The target is a hydrophobin from Mycena: MFNSKALLASTLAALVSFTVASPAKPSPDAGTTVTACTGSFGTGCLPVSVSFGVCTNLNDALSGEVTSVNVPDGLICTFFEGFGCSDAHISLQQGTYDFRFTNPFFDKQAHSLNCSPQ

The starting antibody Fv, with VH and VL each numbered sequentially: VH: DVQLVESGGGLVQPGGSRKLSCAASGFTFSSYRMHWVRQAPEKGLEWVAYINLDGYVKYYADTVKGRFTISRDNPKNTLFLQMTSLRSEDTAMYYCARSLENSPQYRYVMDVWGAGTTVTVSS VL: DIQLTQSPASLAVSLGQRVTISCRASESVSGELGSGLQWYQQKPGQPPKLLIYAASNLQSGVPARFSGSGSGTDFSLNIHPVEEDDIAMYFCQQGMRRPATFGGGTKLEIK

Backbone model:
Amino acid sequence: MFNSKALLASTLAALVSFTVASPAKPSPDAGTTVTACTGSFGTGCLPVSVSFGVCTNLNDALSGEVTSVNVPDGLICTFFEGFGCSDAHISLQQGTYDFRFTNPFFDKQAHSLNCSPQ
Amino acid sequence: DVQLVESGGGLVQPGGSRKLSCAASGFTFSSYRMHWVRQAPEKGLEWVAYINLDGYVKYYADTVKGRFTISRDNPKNTLFLQMTSLRSEDTAMYYCARSLENSPQYRYVMDVWGAGTTVTVSS
Amino acid sequence: DIQLTQSPASLAVSLGQRVTISCRASESVSGELGSGLQWYQQKPGQPPKLLIYAASNLQSGVPARFSGSGSGTDFSLNIHPVEEDDIAMYFCQQGMRRPATFGGGTKLEIK
Repeated sequence: MFNSKALLASTLAALVSFTVASPAKPSPDAGTTVTACTGSFGTGCLPVSVSFGVCTNLNDALSGEVTSVNVPDGLICTFFEGFGCSDAHISLQQGTYDFRFTNPFFDKQAHSLNCSPQ
Repeated sequence: DVQLVESGGGLVQPGGSRKLSCAASGFTFSSYRMHWVRQAPEKGLEWVAYINLDGYVKYYADTVKGRFTISRDNPKNTLFLQMTSLRSEDTAMYYCARSLENSPQYRYVMDVWGAGTTVTVSS
Repeated sequence: DIQLTQSPASLAVSLGQRVTISCRASESVSGELGSGLQWYQQKPGQPPKLLIYAASNLQSGVPARFSGSGSGTDFSLNIHPVEEDDIAMYFCQQGMRRPATFGGGTKLEIK
């Protein structure tokens, strides 16, 4: 008769395994928030909304004033002296950075950034 | 020959205005960051202003902020300094200078200077 | 702002001797990529000329008798042997932090 437990478990396991196994990949419009601060991390911090692979200009409060940043897990962010991701730049993997110590020539120089998944 | 030539200096009354020009030749002007630096006999050398490659990032010394504007015309290989609300303490020789190569650590390394143009602010 | 103090303010030496000019910064001008400390020569009636950048790098076309050293807050320009052509003012300059700043200068004369 209906071997319902064996057939249903086999069918559900196969379907559920295929449909649940993969986390969604970010879309081209997917993004996140990068924290940028005008002082040491925790001081003068503002969220910067970024779309992956898209250049973001820093707002007036941060433009040319950034001293520290947090790059979220799994991202690489390139910070640029110019607007529109132009001019001299540095690329930072995930982590917290205080430019006065890690990249002193870039302290208070960033005007734009571009972030992407690693 | 890499060359920078300033012009537009002269005598001006306090509160007046003056626009300096710097003509660049012998290099790809749009690939270099540029500066204005001034020298008064009693104050030595003072950095005045900075402009990045495309001209949209500008920095100023606090002594001139709000009164001076740096700009560049890359197609014409020309750097400018618009000066307004001039004071006697702005009297100096004004130099334009270019940065050494395009990297963050050399932004303020000035490898080529012009001969300068004198601005005298006197009533 | 980072203040740069040069010493001596002036000196006179004989041809062929060694000169050492010191520059002290009010804060460190060194980091992982090197030092943001330059040396310029200025002869009477001329603009400044870059001699040394990033503390110790000799600019192209500058004679090897010029050298720079130091890190952190203490830097030196050395000239050896001193020649007649070296009569000038010498300025250190930092570009680690905005605003860029210059030392007060050192006048070198030949006895």

All structures and binding changes described here are computed predictions, not laboratory measurements.

VL Ser35Ala alters a CDR-L1 serine that only grazes target Phe105. The mutant's predicted affinity roughly matches that of the starting sequence, which remains the parent. Alanine grazes the same ring, so the hydroxyl seems to contribute little.

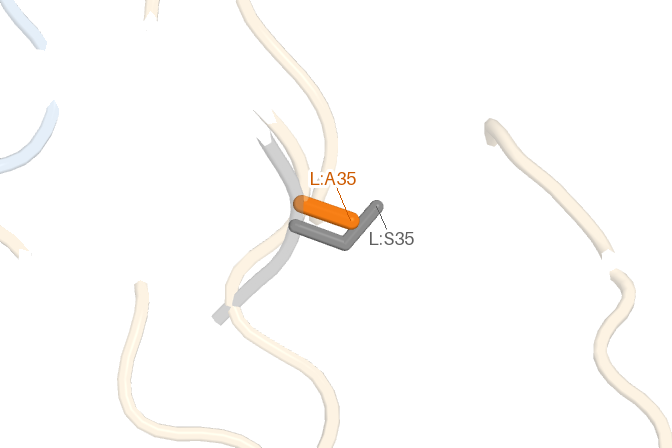
VL Ser35Ala, with no target residue near enough to draw; close-ups show the old side chain in gray, the new in orange and target residues in blue. In every panel, a dashed line is a polar contact in that particular model; a bond that most other predictions lack is treated as absent in the text.

VH Arg107Val replaces a CDR-H3 arginine that forms a salt bridge with target Glu81, hydrogen-bonds to the Phe105 backbone and lies against Gln109. The mutation renders the binder far less potent in the prediction. No reliable pose emerges, probably because valine has neither the reach nor the charge to link these residues.

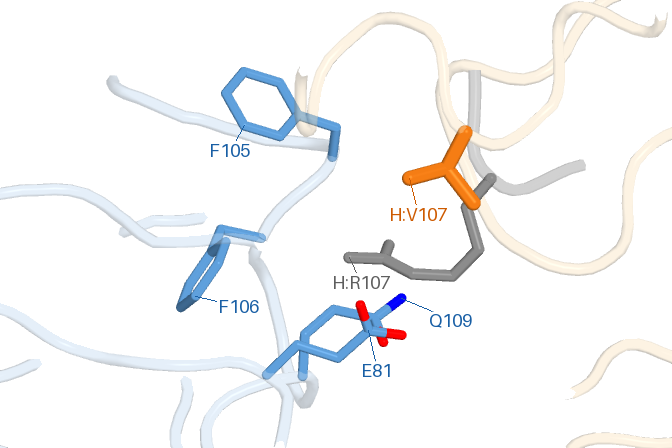
VH Arg107Val with target Glu81, Phe105, Phe106 and Gln109.

VH Asn52Arg changes a CDR-H2 asparagine that hydrogen-bonds to target Asp87. Predicted binding is greatly diminished, and the complex cannot be modelled with confidence. Although arginine complements aspartate in charge, it may be too long for a space that suits a short amide.

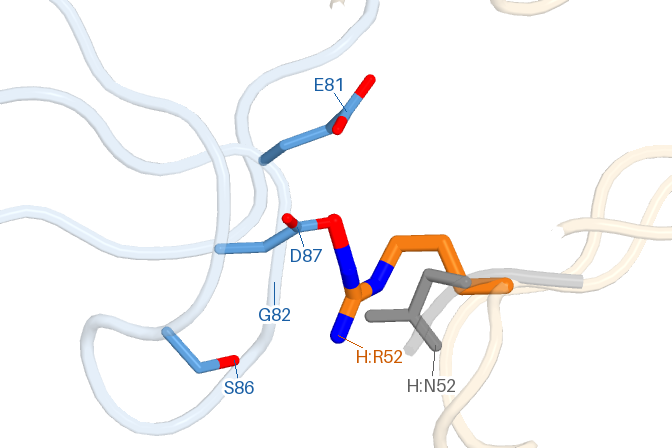
VH Asn52Arg with target Glu81, Gly82, Ser86 and Asp87.

VH Val57Leu enlarges a CDR-H2 side chain resting against target Phe83 and His111. In its presence, modelled binding appears much weaker. There is no dependable pose to inspect, but since both residues are hydrophobic, the likely problem is leucine's extra length or different branching.

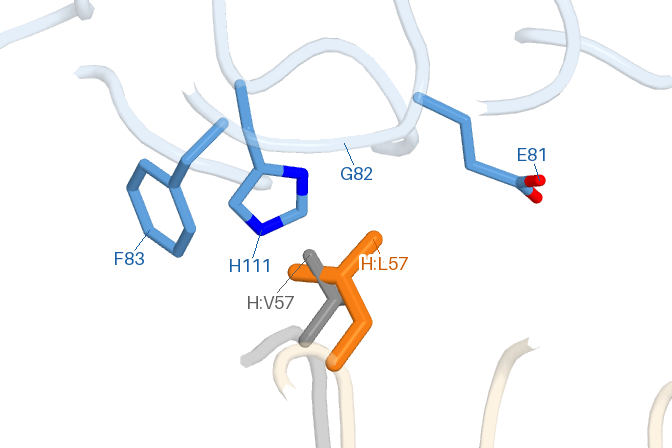
VH Val57Leu with target Glu81, Gly82, Phe83 and His111.

VH Pro104Trp replaces a CDR-H3 proline nestled against target Ala88 and Phe106. The mutant's computed affinity is lower than that of the parent sequence. Tryptophan keeps those contacts and reaches target Ile90 and Phe105, but VH Arg107 stops packing against target Glu81, and VL Arg97 sits near the like-charged target Arg100. The large ring may shift the fit, or the loop may need proline's rigidity.

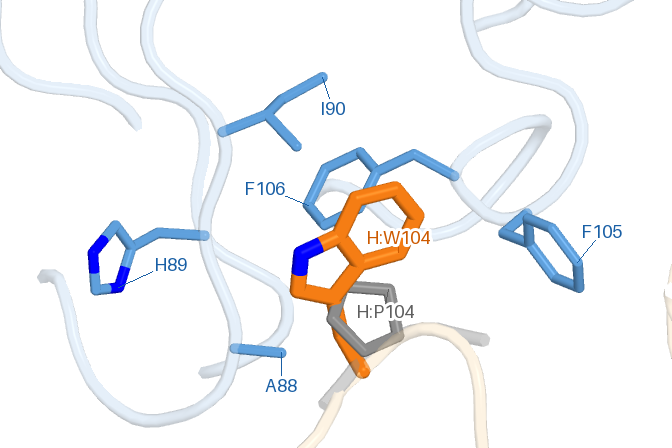
VH Pro104Trp with target Ala88, His89, Ile90, Phe105 and Phe106.

VH Tyr56Arg exchanges a CDR-H2 tyrosine that leans on target Phe83. The binder carrying it is predicted to outperform the parent sequence, and becomes the new parent. Arginine leans on the same ring, so the contacts alone do not explain the gain. Its positive charge may suit both the aromatic face and a target loop bearing Glu81 and Asp87.

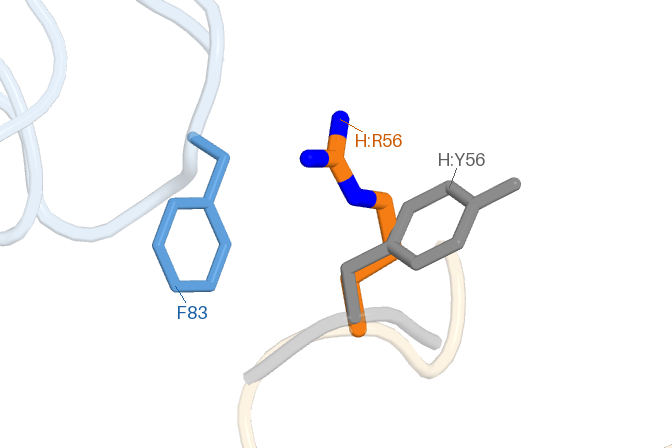
VH Tyr56Arg with target Phe83.

VL Gly36Met adds a side chain where CDR-L1 just brushes target Phe105. Predicted affinity decreases relative to the parent sequence. Methionine does pack against the ring, and VH Arg33 gains a salt bridge with target Asp87, so the contacts offer no clear cause. The loop may depend on glycine's flexibility.

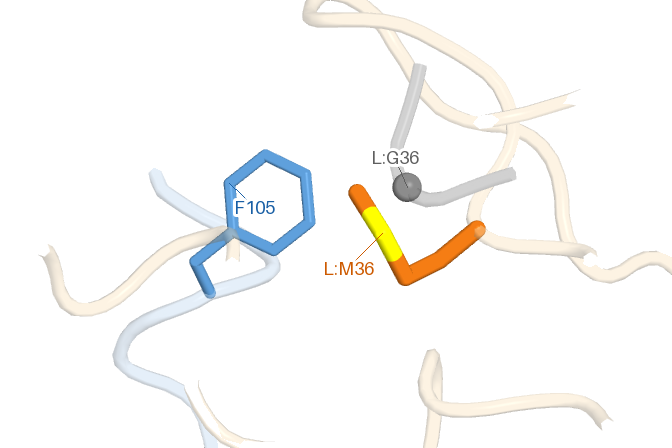
VL Gly36Met with target Phe105.

VH Asp54Asn neutralizes a CDR-H2 aspartate lying near the like-charged target Asp87. The mutation is predicted to make the binder much less potent. Asparagine only skims target Ser86 and Asp87, while VL Arg97 ends up near target Arg100. Removing an apparent repulsion would normally help; perhaps the aspartate supports the shape of its own loop.

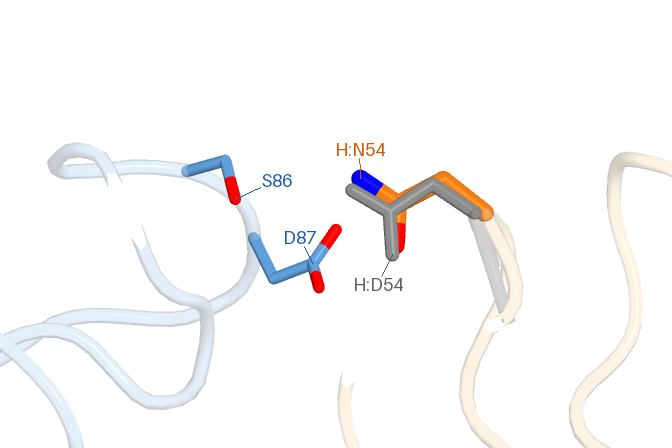
VH Asp54Asn with target Ser86 and Asp87.

VH Arg56Ile replaces the arginine introduced against target Phe83. Computed binding is sharply diminished. Isoleucine still contacts the ring, so hydrophobic contact alone seems insufficient. Arginine and tyrosine both offer length, a flat surface and polar groups, which isoleucine lacks.

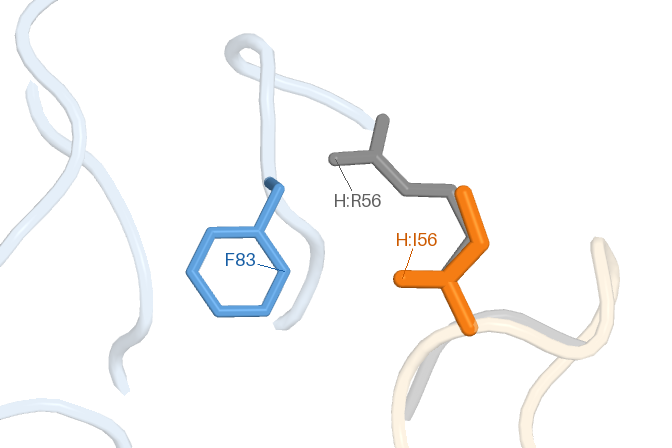
VH Arg56Ile with target Phe83.

VL Arg97Tyr changes a CDR-L3 arginine that lies against target Arg100, hydrogen-bonds to its backbone and forms a salt bridge with Asp107. With this mutation, predicted binding appears essentially unaffected, and the parent sequence is kept. Tyrosine retains the backbone bond and settles against target Pro104 and Asp107, which may offset the lost salt bridge.

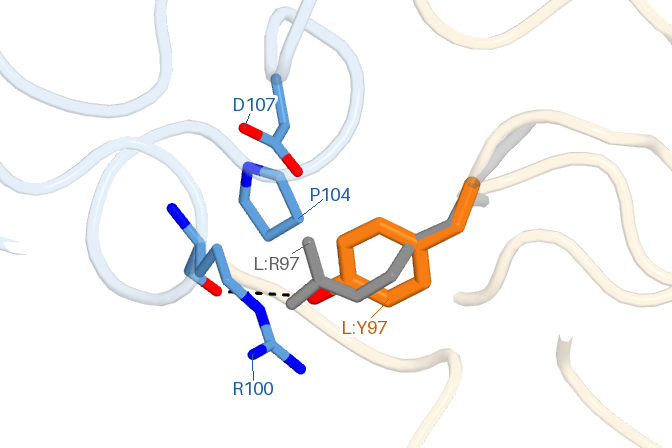
VL Arg97Tyr with target Arg100, Pro104 and Asp107.

VL Ser30Ala trims a CDR-L1 serine in marginal contact with target Pro104. The mutant's modelled affinity is about the same as the parent's, and it is not carried forward. Alanine is just as peripheral, suggesting a dispensable hydroxyl, and new packing of VL Glu32 against target Asn103 and Phe105 brings no evident benefit.

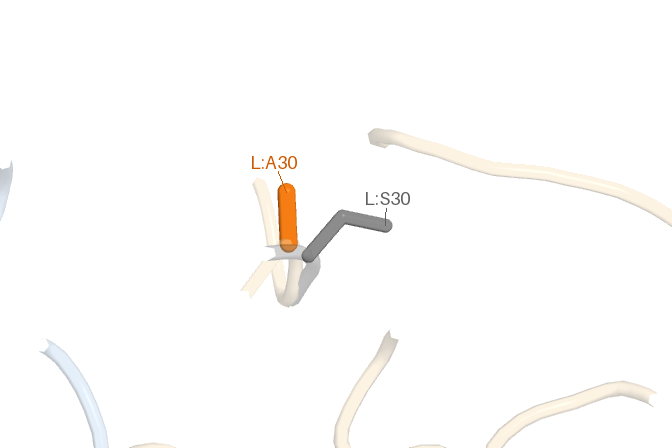
VL Ser30Ala, with no target residue near enough to draw.

VL Gly95Arg replaces a CDR-L3 glycine at the edge of target Phe105. This binder is predicted to fall far short of the parent sequence. It yields no trustworthy pose, plausibly because a long, charged side chain cannot fit beside the ring and the neighboring VL Met96.

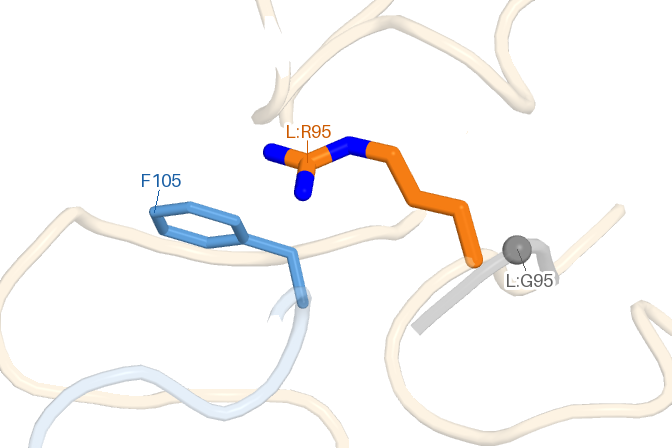
VL Gly95Arg with target Phe105.

VL Glu32Gln removes the charge from a CDR-L1 glutamate that hydrogen-bonds to target Asn103. Predicted affinity is level with that of the parent sequence, which is retained. Glutamine loses the bond and only glances off target Thr102, so this interaction appears optional.

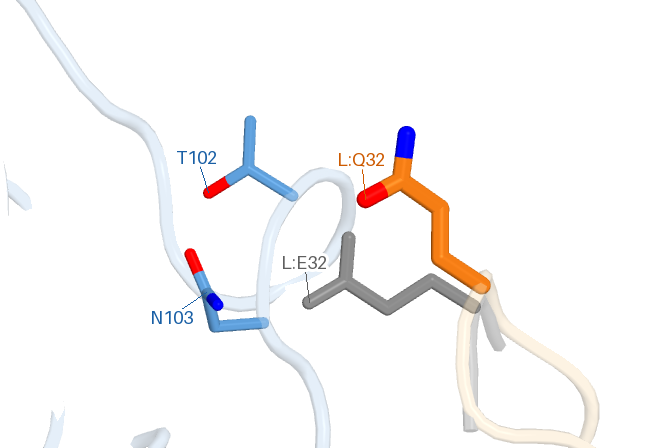
VL Glu32Gln with target Thr102 and Asn103.

VL Arg98Ser shortens a CDR-L3 arginine that hydrogen-bonds to the backbone of target Gly64 and Lys108. The mutation renders the binder more potent in the prediction and joins the parent sequence. Serine hydrogen-bonds to target Gln109, VH Tyr59 picks up the Lys108 backbone, and VH Asn52 and Asn102 pack against target Asp87. Meanwhile, VH Tyr50 loses its bond to target Glu81 and VH Tyr59 leaves target His111. Removing bulk and positive charge near target Lys108 may let the antibody seat more favorably.

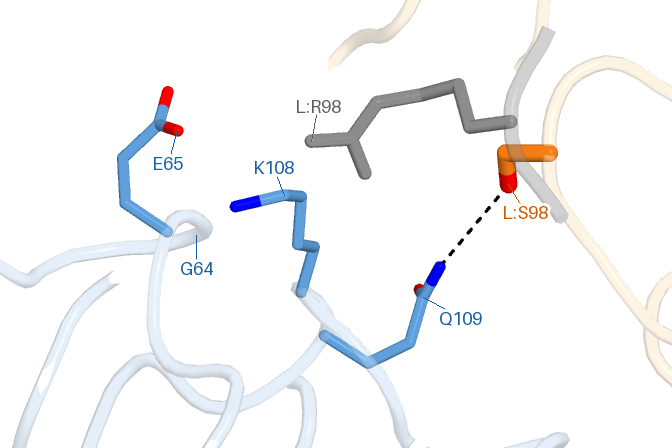
VL Arg98Ser with target Gly64, Glu65, Lys108 and Gln109.

VH Gln105Ile alters a CDR-H3 glutamine lying against target Phe105. Modelled binding is severely diminished. Isoleucine touches the same ring, VH Tyr50 regains its bond to target Glu81, and VH Asn102 leaves target Asp87, none of which clearly explains so large a loss. A β-branched residue may fit this loop poorly.

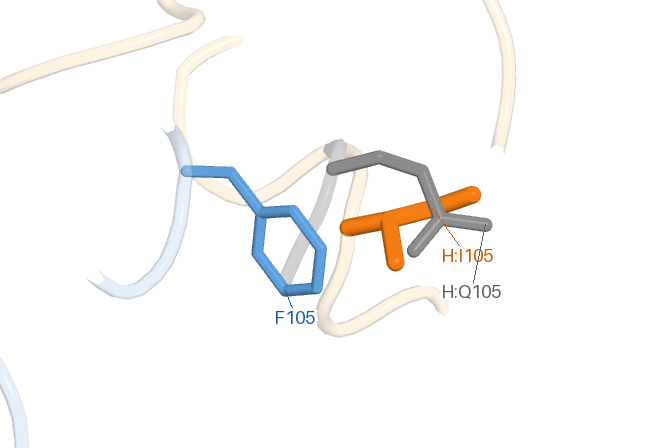
VH Gln105Ile with target Phe105.

VH Ser103Gly removes a CDR-H3 side chain that scarcely meets target Ala88. In its presence, predicted binding appears enhanced, and the mutation is kept. Glycine makes equally little contact, while VL Glu32 regains its bond to target Asn103 and VH Asn102 leaves target Asp87. The benefit may come from backbone freedom just before VH Pro104.

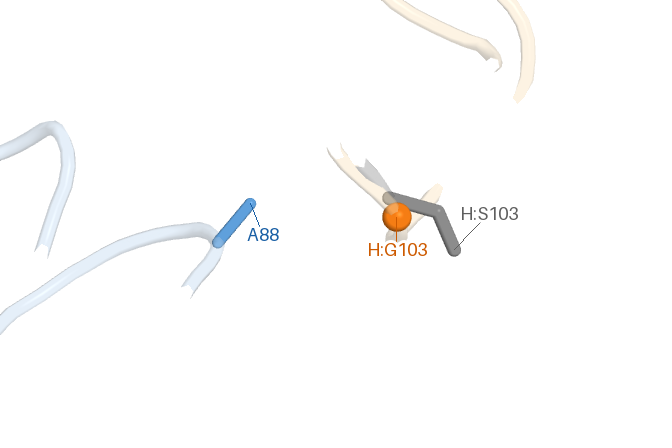
VH Ser103Gly with target Ala88.

The best design combines VH Tyr56Arg, VH Ser103Gly and VL Arg98Ser. It has a confidently modelled interface and is predicted to bind far better than the starting antibody: VH: DVQLVESGGGLVQPGGSRKLSCAASGFTFSSYRMHWVRQAPEKGLEWVAYINLDGRVKYYADTVKGRFTISRDNPKNTLFLQMTSLRSEDTAMYYCARSLENGPQYRYVMDVWGAGTTVTVSS VL: DIQLTQSPASLAVSLGQRVTISCRASESVSGELGSGLQWYQQKPGQPPKLLIYAASNLQSGVPARFSGSGSGTDFSLNIHPVEEDDIAMYFCQQGMRSPATFGGGTKLEIK

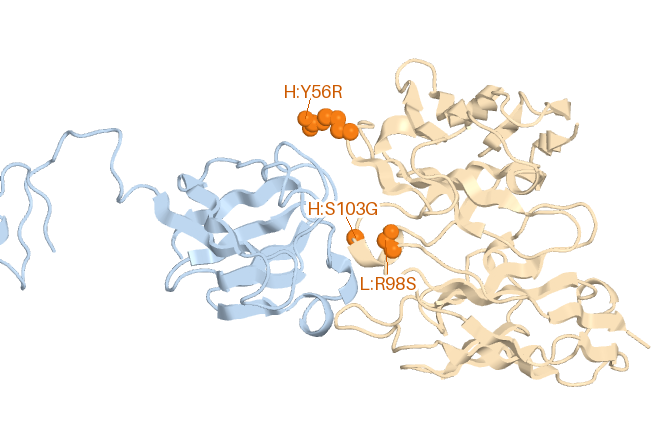
The final complex, with the target in pale blue, the binder in pale orange and the mutated side chains as orange spheres.

The predictions favor a binder that engages both the target's acidic loop and its helical patch around Phe105. At the loop, VH Arg33 and Arg107 pair with target Glu81, while the short amide of VH Asn52 meets target Asp87, with VH Asp54 best left in place nearby. Target Phe83 prefers arginine at VH 56, which also bonds to its backbone in the final model, beside a compact VH Val57. At the helix, VH Pro104 and Gln105 and VL Leu33 and Met96 gather around target Phe105. Target Lys108 and Gln109 are met by VH Tyr59, with VH Arg107 also reaching Gln109, and a small serine is favored over arginine at VL 98.

Glycine is preferred at VH 103, VL 36 and VL 95, whereas VL 30, 32, 35 and 97 tolerate the mutations tried. The predictions argue against added bulk at VH 52, 57 and 104, and against β-branched hydrophobic residues at VH 56, 105 and 107. On this target, extra hydrophobic contact does not by itself improve predicted binding.